The target was heat shock protein 70 from Panagrolaimus sp. ES5, possibly a single domain of it.

Target sequence: ANGAAILAAHLSKSFDTSIQNIRLLDVIPRSLGTDLYQSKKDKNGYYNIVAKRNTSFPFELKSECTTLYANQDEMEFVVYEGDEEEVTKNKKLGNFTLMNILPGRQGIPKIEINFRVDENAILTVSAVDKRNGSSESLQIVSDKGRLTDAEIIQMSREIQSYPEEIVID

Starting minibinder sequence: PKEAVEQLFKENPEIKRLFDEALEAVKEYTDLESDDAEDEEYEDGEKYITITFFFKKGNEHIALEIIFKK

A model of the two together, with the target as the first chain:
Amino acid sequence: ANGAAILAAHLSKSFDTSIQNIRLLDVIPRSLGTDLYQSKKDKNGYYNIVAKRNTSFPFELKSECTTLYANQDEMEFVVYEGDEEEVTKNKKLGNFTLMNILPGRQGIPKIEINFRVDENAILTVSAVDKRNGSSESLQIVSDKGRLTDAEIIQMSREIQSYPEEIVID
Amino acid sequence: PKEAVEQLFKENPEIKRLFDEALEAVKEYTDLESDDAEDEEYEDGEKYITITFFFKKGNEHIALEIIFKK
């Protein structure tokens, strides 16, 4: 951080009119992504990097995926941080499961994956079934200046939500 | 770093000297993790070049973005 500020100050003193702007940006130190699978036979999946290392935040970046088999109605996402090619060698930050995926033929559901990092370096990963709006998310709350414990905030959206439960003992 | 940054320095040797001096002055203070990402953008008929330096110290990672107008 000191080096960046010193470089910025040195360049600012040049008065060179070709320099239009000098900015200091907070960046993620390692890539962020999820596991994704191309078939049911994939043992570990592949690393779907959604935000590359050194991306400045705040940001919101998206990826898409679909189901692995017909009428799949739920999908687990494991969130990773790191730059190792093999997905399981990266640091697992957490996981969540999108439920109530609208059934259909393999490859028809559209699941949008969203990685958002706000100005406080808080990461929110969400998945939404674009056909019915079902969603789930994972939030990783950082303490200032360091990696901290993950907090799981799950939010489900139902298209028609009428509680119709009777407890019978 | 790409040909656009090399061309900028070739066309503006005084800017290259400034960069070299600045980088020498800072190298004992922090690690330069990686150098510049190069972008060419055109706005309002003007060509812009962005040079980005990435610095790291512990868990802090900072990018210094410098935008030049040709």

All structures and changes in binding described here were predicted by computation, and none was measured.

The first mutant was Ile49Glu/Glu60Val/Phe68Leu. Binder Ile49, in strand 2, had no steady target contact, while in strand 3 Glu60 grazed target Ala1 and Phe68 packed against target Ile19. The mutant was predicted to bind more weakly. It could not be placed with confidence, so the cause was unresolved, although a charge at position 49 may have disturbed the binder's own packing.

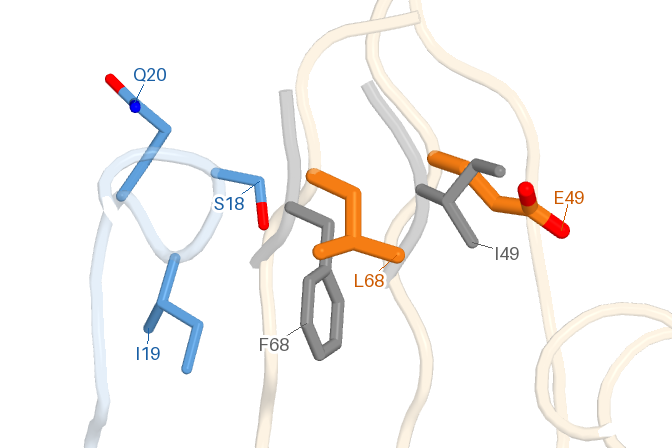
Phe68Leu and Ile49Glu are shown with target Ser18, Ile19 and Gln20, with old side chains gray, new ones orange and target residues blue. Each close-up shows one of several predicted models, with close polar atoms joined by dashes; the description keeps to bonds found in a majority of the models.

Phe53Asn replaced a strand 2 ring that lay against target Leu7. The substitution was computed to be unfavorable, and no reliable pose emerged. A small polar amide was probably a poor partner for the leucine of this target helix.

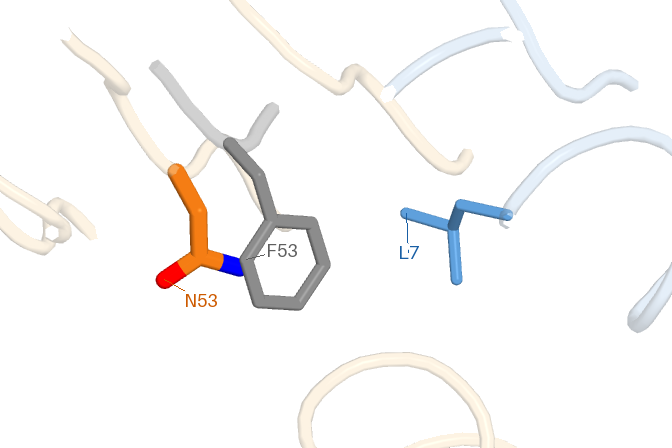
Phe53Asn is shown with target Leu7.

Glu60Val was next tested alone, removing the acid that brushed target Ala1. It was predicted to be tolerated, with essentially no change, and the parent sequence was kept. Val60 and binder Ile62 packed against target Leu147, but Ile62 lost target Asp26, so gains and losses may have cancelled.

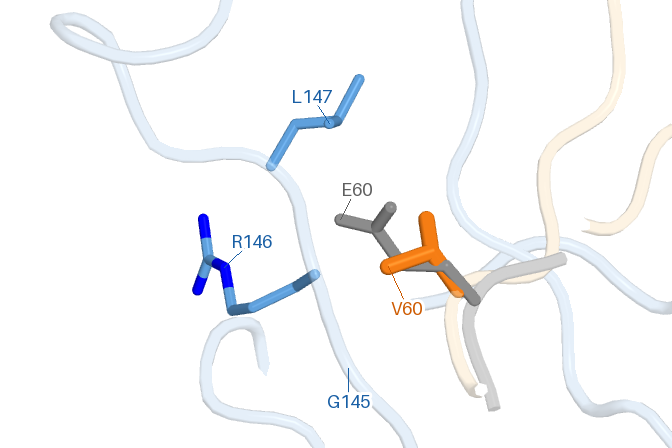
Glu60Val is shown with target Gly145, Arg146 and Leu147.

Glu60Arg reversed the charge of the same lightly engaged residue. This mutant was predicted to bind more tightly and became the parent sequence. Arg60 formed a salt bridge with target Asp26 and packed against target Arg146. Since valine had made no difference, the benefit probably came from adding a long, positive side chain rather than from removing the acid.

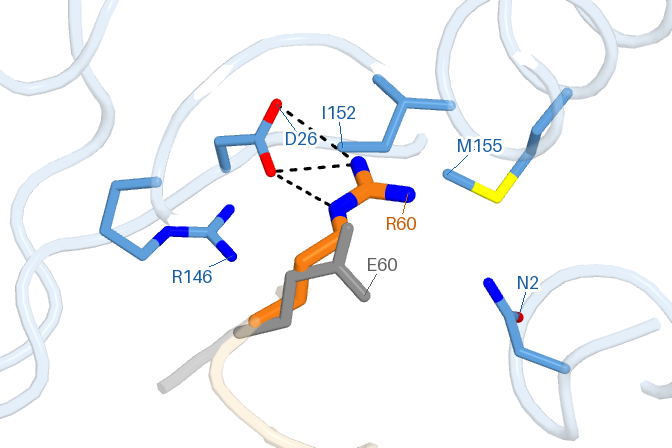
Glu60Arg is shown with target Asn2, Asp26 and Arg146.

In Leu18Val/Ala63Arg/Lys69Gln, the original Leu18 of binder helix 2 lightly touched target His10 and Ser14. Ala63 and Lys69 made backbone hydrogen bonds to target Leu25 and Ser18, respectively, and Lys69 also lay against target Gln20. The mutant was inferior by the score. Both backbone bonds survived, Arg63 added hydrogen bonds to target Ser56 and the Asn54 backbone, Gln69 bonded to target Gln20, and Val18 met target Ile19. However, the binder shifted, and helix 2 lost packing on target Ile6, His10 and Leu11, which may have outweighed the new polar contacts.

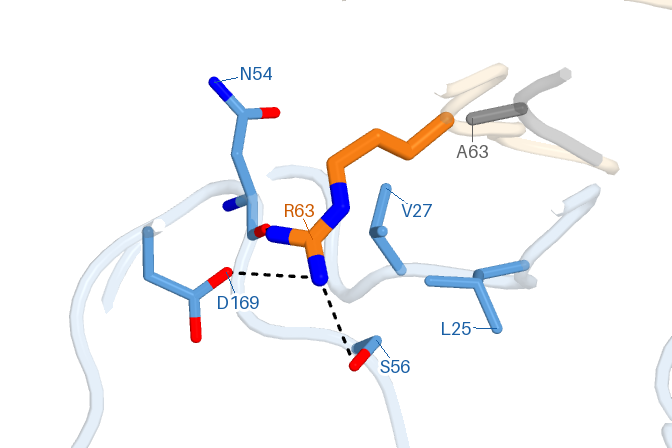
Ala63Arg is shown with target Leu25, Val27, Asn54 and Ser56.

Arg60Val/Ala63His/Leu64Ala altered binder strand 3, where Arg60 paired with target Asp26, Ala63 bonded to the target Leu25 backbone, and Leu64 nestled among target Leu7, Ala8 and Leu24. A much weaker binder was expected, and its pose was uncertain. Removing both a salt bridge and a hydrophobic anchor was a plausible cause, though the substitutions were not separated.

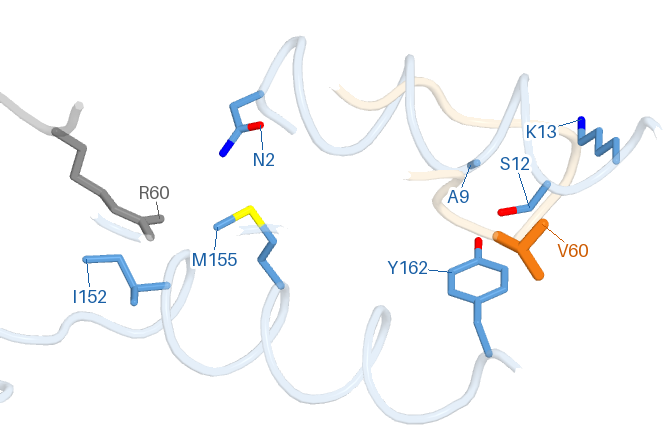
Arg60Val is shown with nearby target residues, including Asn2, Ile152 and Met155.

Phe55Trp/Leu64Asn/Ile67Tyr also changed binder Leu64, along with Phe55, which rested on target Ala4 and Leu7, and Ile67, which made backbone hydrogen bonds to target Gln20 and Asn21. The combination was predicted to be damaging and gave no dependable pose. Asparagine may have been too polar for the patch around target Leu7, or the larger rings may have fitted poorly.

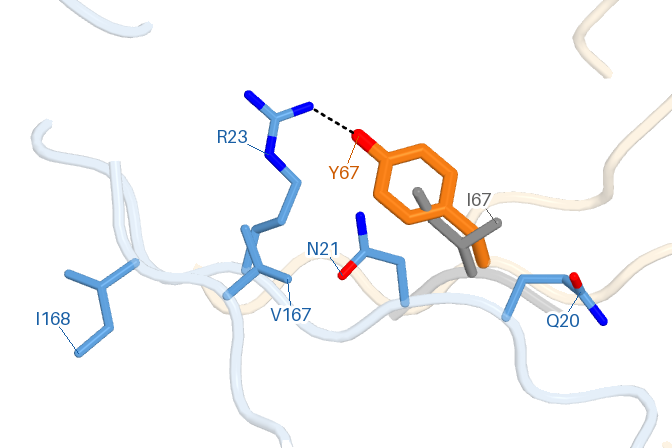
Ile67Tyr is shown with target Gln20, Asn21 and Arg23.

Phe54Tyr/Ala63Gly/Phe68Leu involved binder Phe54, which packed against target Asn54, Ala63, which bonded to the target Leu25 backbone, and Phe68, which covered target Ser18 and Ile19. The set was computed to be favorable and was carried forward in the parent sequence. Tyr54 reached target Val27 as well as Asn54, Gly63 kept the backbone bond, and Leu68 still met target Ile19. Removing the methyl group at position 63 may have made room for the tyrosine, but no single substitution could be credited.

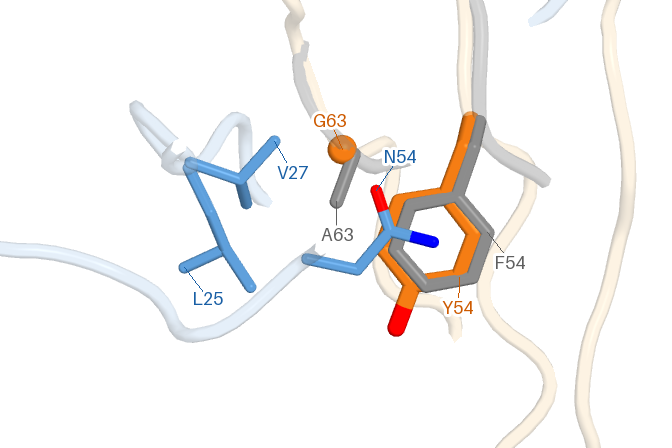
Ala63Gly and Phe54Tyr are shown with target Leu25, Val27 and Asn54.

Ala25Thr/Ile67Thr/Leu68Trp replaced binder residues that packed on target His10, on Gln20 and Asn21, and on Ile19, respectively. Binding was predicted to be much weaker. In a shifted pose, Thr25 had no steady contact, Thr67 kept its backbone bonds without the side-chain packing, and Trp68 lay on target Ser18 instead of Ile19. Strand pairing alone apparently could not make up for the lost nonpolar contacts.

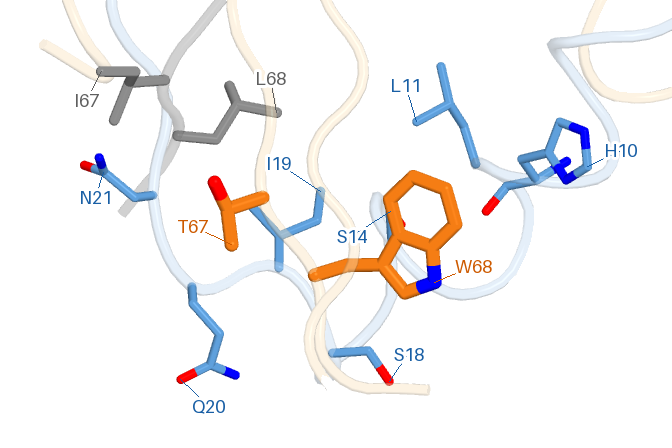
Ile67Thr and Leu68Trp are shown with target Ser18, Ile19, Gln20 and Asn21.

His61Phe changed a strand 3 residue that bonded to the backbone of target Val27 and packed against target Pro29. This mutant was far inferior by the score and could not be positioned reliably. A phenyl ring can ordinarily pack well on proline, and the contacts did not explain the result.

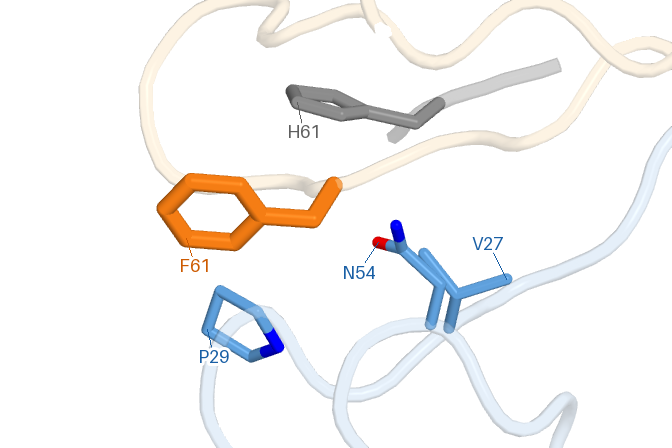
His61Phe is shown with target Val27, Pro29 and Asn54.

Ile62Lys put a positive charge where the binder only skimmed target Ala4, Leu24, Leu25 and Val27. The mutant was expected to be a weaker binder. Lys62 packed on target Leu24 and formed a salt bridge with target Asp26, but the pose moved and helix 2 lost contacts with target Leu7, His10 and Leu11. In this sequence, the ion pair seemingly did not repay the rearrangement.

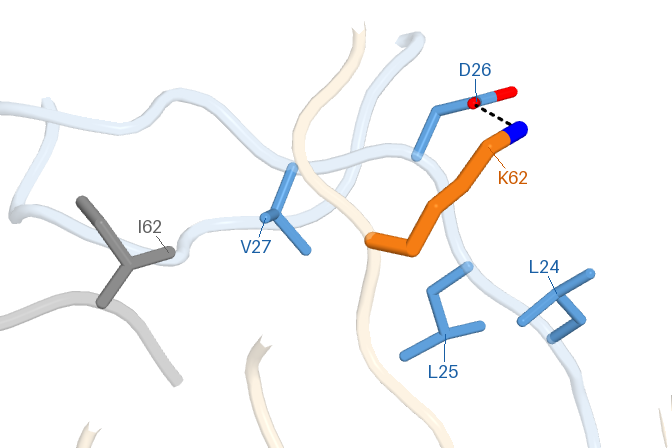
Ile62Lys is shown with target Leu24, Leu25, Asp26 and Val27.

Phe19Tyr added a hydroxyl to the helix 2 ring that packed against target Leu11. It was computed to be strongly unfavorable. Tyr19 had no steady target contact, and binder Ala22 and Leu23 lost their hold on the target helix as the pose shifted. The hydroxyl was probably hard to accommodate in these nonpolar surroundings.

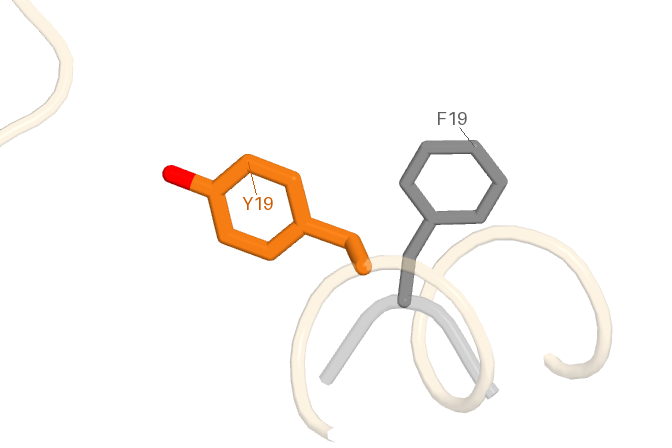
Phe19Tyr is shown, with no target residue close enough to be drawn.

Glu40Tyr/His61Phe/Ile62Lys combined two earlier substitutions with one in strand 1, where Glu40 had no steady target contact. Binder His61 lay against target Val27 and Pro29, and Ile62 made only glancing contacts. The mutant was predicted to bind more tightly and became the parent sequence. Phe61 kept the histidine's contacts, Lys62 paired with target Asp26, and Tyr40 just reached target Ala4. The binder settled differently: Asn12 met target Ala8 and Ile15 met target Leu7 and Leu11, while binder Phe19 and Ala22 left target Leu11. Because His61Phe and Ile62Lys had each been unfavorable alone, the gain appeared to depend on the combination or on Tyr40, which was never tested singly.

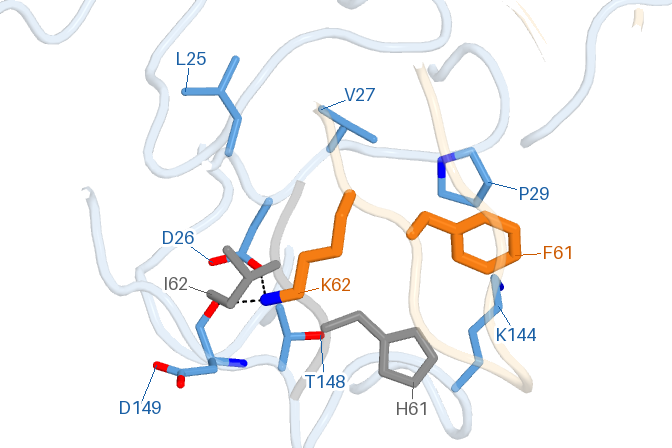
His61Phe and Ile62Lys are shown with target Leu25, Asp26, Val27 and Pro29.

In Ala4Glu/Leu32Ile/Tyr48Ser, binder Ala4 of helix 1 had no steady target contact, loop residue Leu32 grazed target Leu24, and Tyr48 packed on target Gln20. The substitutions were predicted to be damaging. Glu4 and Ile32 left the contacts at their positions much as before, whereas Ser48 hardly reached target Gln20, and binder Asn12 lost target Ala8. Loss of the broad tyrosine ring was a plausible cause, though it was not isolated.

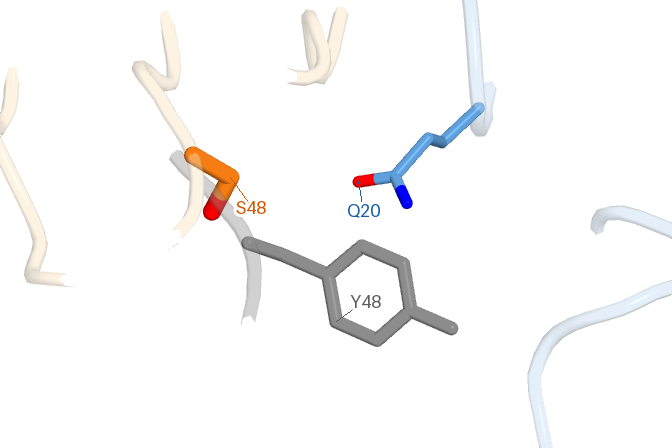
Tyr48Ser is shown with target Gln20.

Glu41Asp/Phe61Val/Leu64Phe changed binder Glu41, which skimmed target Asn54, Phe61, which engaged target Val27 and Pro29, and Leu64, now only lightly touching target Ile22 and Arg23. The mutant was predicted to bind far more weakly. Asp41 had no steady contact, and Val61 still packed but lost the backbone bond to target Val27. Phe64 met target Leu24, and binder Arg17 paired with target Asp16, yet binder Asn12 and Ile15 left the target helix. The shift probably cost more in strand pairing and hydrophobic packing than it gained.

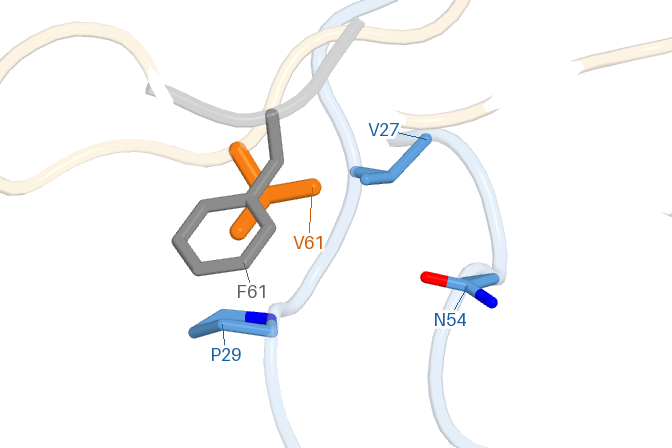
Phe61Val is shown with target Val27, Pro29 and Asn54.

Asp39Ser removed a strand 1 carboxylate that formed a salt bridge with target Arg53. Predicted binding was about the same, and the parent sequence was retained. Ser39 made no steady contact, and a shift in pose separated binder Asn12 from target Ala8 and binder Tyr42 from target Leu7. The salt bridge evidently contributed little, as is common for ion pairs exposed to water.

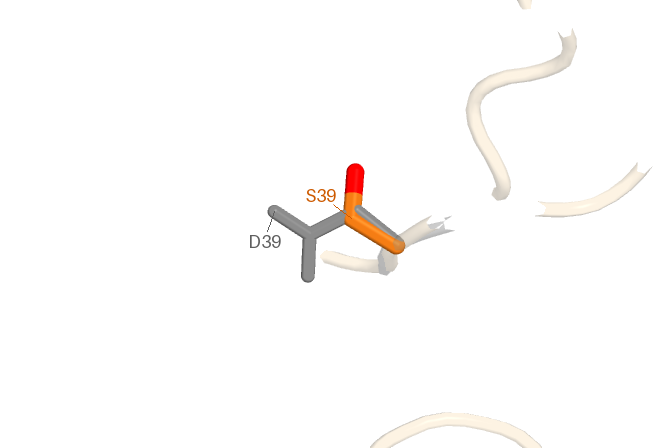
Asp39Ser is shown, with no target residue close enough to be drawn.

Tyr54Phe/Ile66Glu/Ile67His replaced binder Tyr54, which lay on target Val27 and Asn54, Ile66, which packed against target Ile19, and Ile67, which paired with the backbone of target Gln20 and Asn21. The mutant was computed to be highly unfavorable, with no trustworthy pose. A carboxylate facing target Ile19 may have been costly, but the other substitutions could also have contributed.

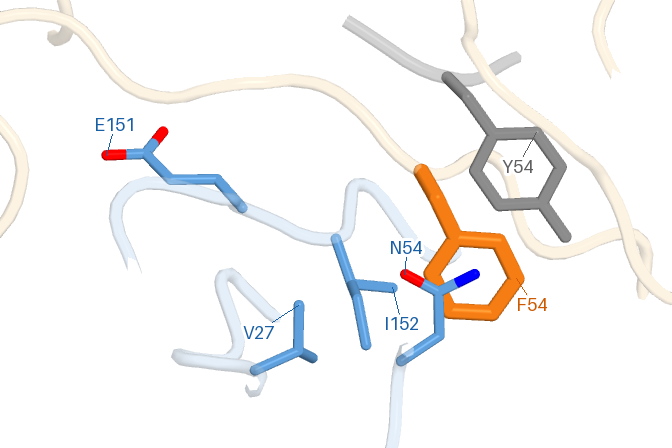
Tyr54Phe is shown with target Val27 and Asn54.

Tyr40Leu/Tyr42Thr/Lys62Ser removed binder Tyr40, which grazed target Ala4, Tyr42, which packed on target Leu7, and Lys62, which paired with target Asp26. This mutant was expected to be a weaker binder. Leu40 and Thr42 had no steady contacts, and Ser62 made no salt bridge. The pose shifted, with binder Phe19 regaining target Leu11 and binder Ile15 losing target Leu7 and Leu11. The replaced side chains may together have supported the parent's arrangement.

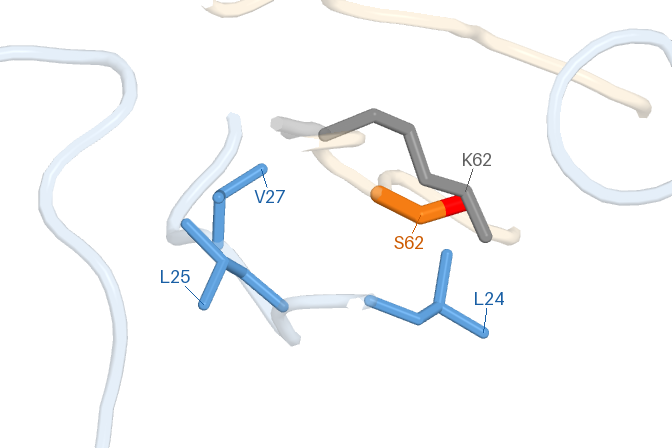
Lys62Ser is shown with target Leu24, Leu25 and Val27.

The best design overall was Glu40Tyr/Phe54Tyr/Glu60Arg/His61Phe/Ile62Lys/Ala63Gly/Phe68Leu. It was predicted to bind far more tightly than the starting design, and its interface was modelled with confidence.

Final sequence: PKEAVEQLFKENPEIKRLFDEALEAVKEYTDLESDDAEDYEYEDGEKYITITFYFKKGNRFKGLEIILKK

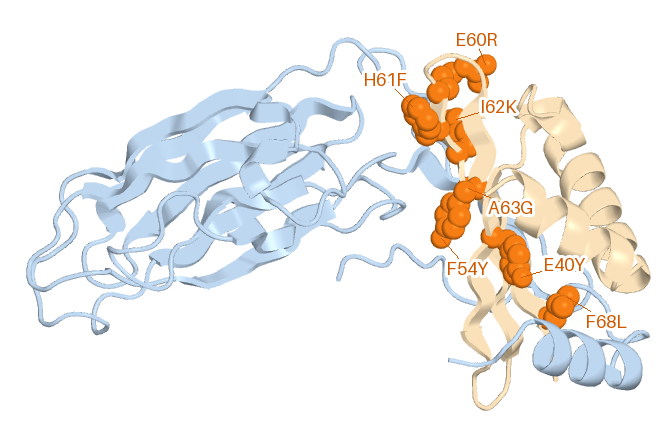
The final complex is shown with the target pale blue, the binder pale orange and the side chains that differ from the start as orange spheres.

The predictions favored a binder strand paired along target residues 20 to 27, with backbone hydrogen bonds from binder positions 61, 63, 65 and 67. Along it, they favored a positive side chain near target Asp26, supplied first by Arg60 and in the final pose by Lys62, while binder Glu65 paired with target Arg23. A ring at position 61 covered target Pro29, and position 63 was small in every improved design.

Nonpolar packing flanked this strand. Binder Ile15 lay on target Leu7 and Leu11, binder Tyr42 on target Leu7, and binder Leu18, Ile66 and Leu68 on target Ile19. Binder Tyr48 covered target Gln20, and binder Tyr54 covered target Val27 and Asn54, whereas the salt bridge to target Arg53 appeared dispensable.

The predictions argued against Asn53 and Tyr19 in the binder and, less certainly because they came only in combinations, against replacing Leu64 or putting polar residues at positions 66 and 67. They also disfavored new polar contacts gained at the expense of packing on the target helix. Phe61 and Lys62 were favored only together and alongside Tyr40, so neither was supported as a stand-alone substitution.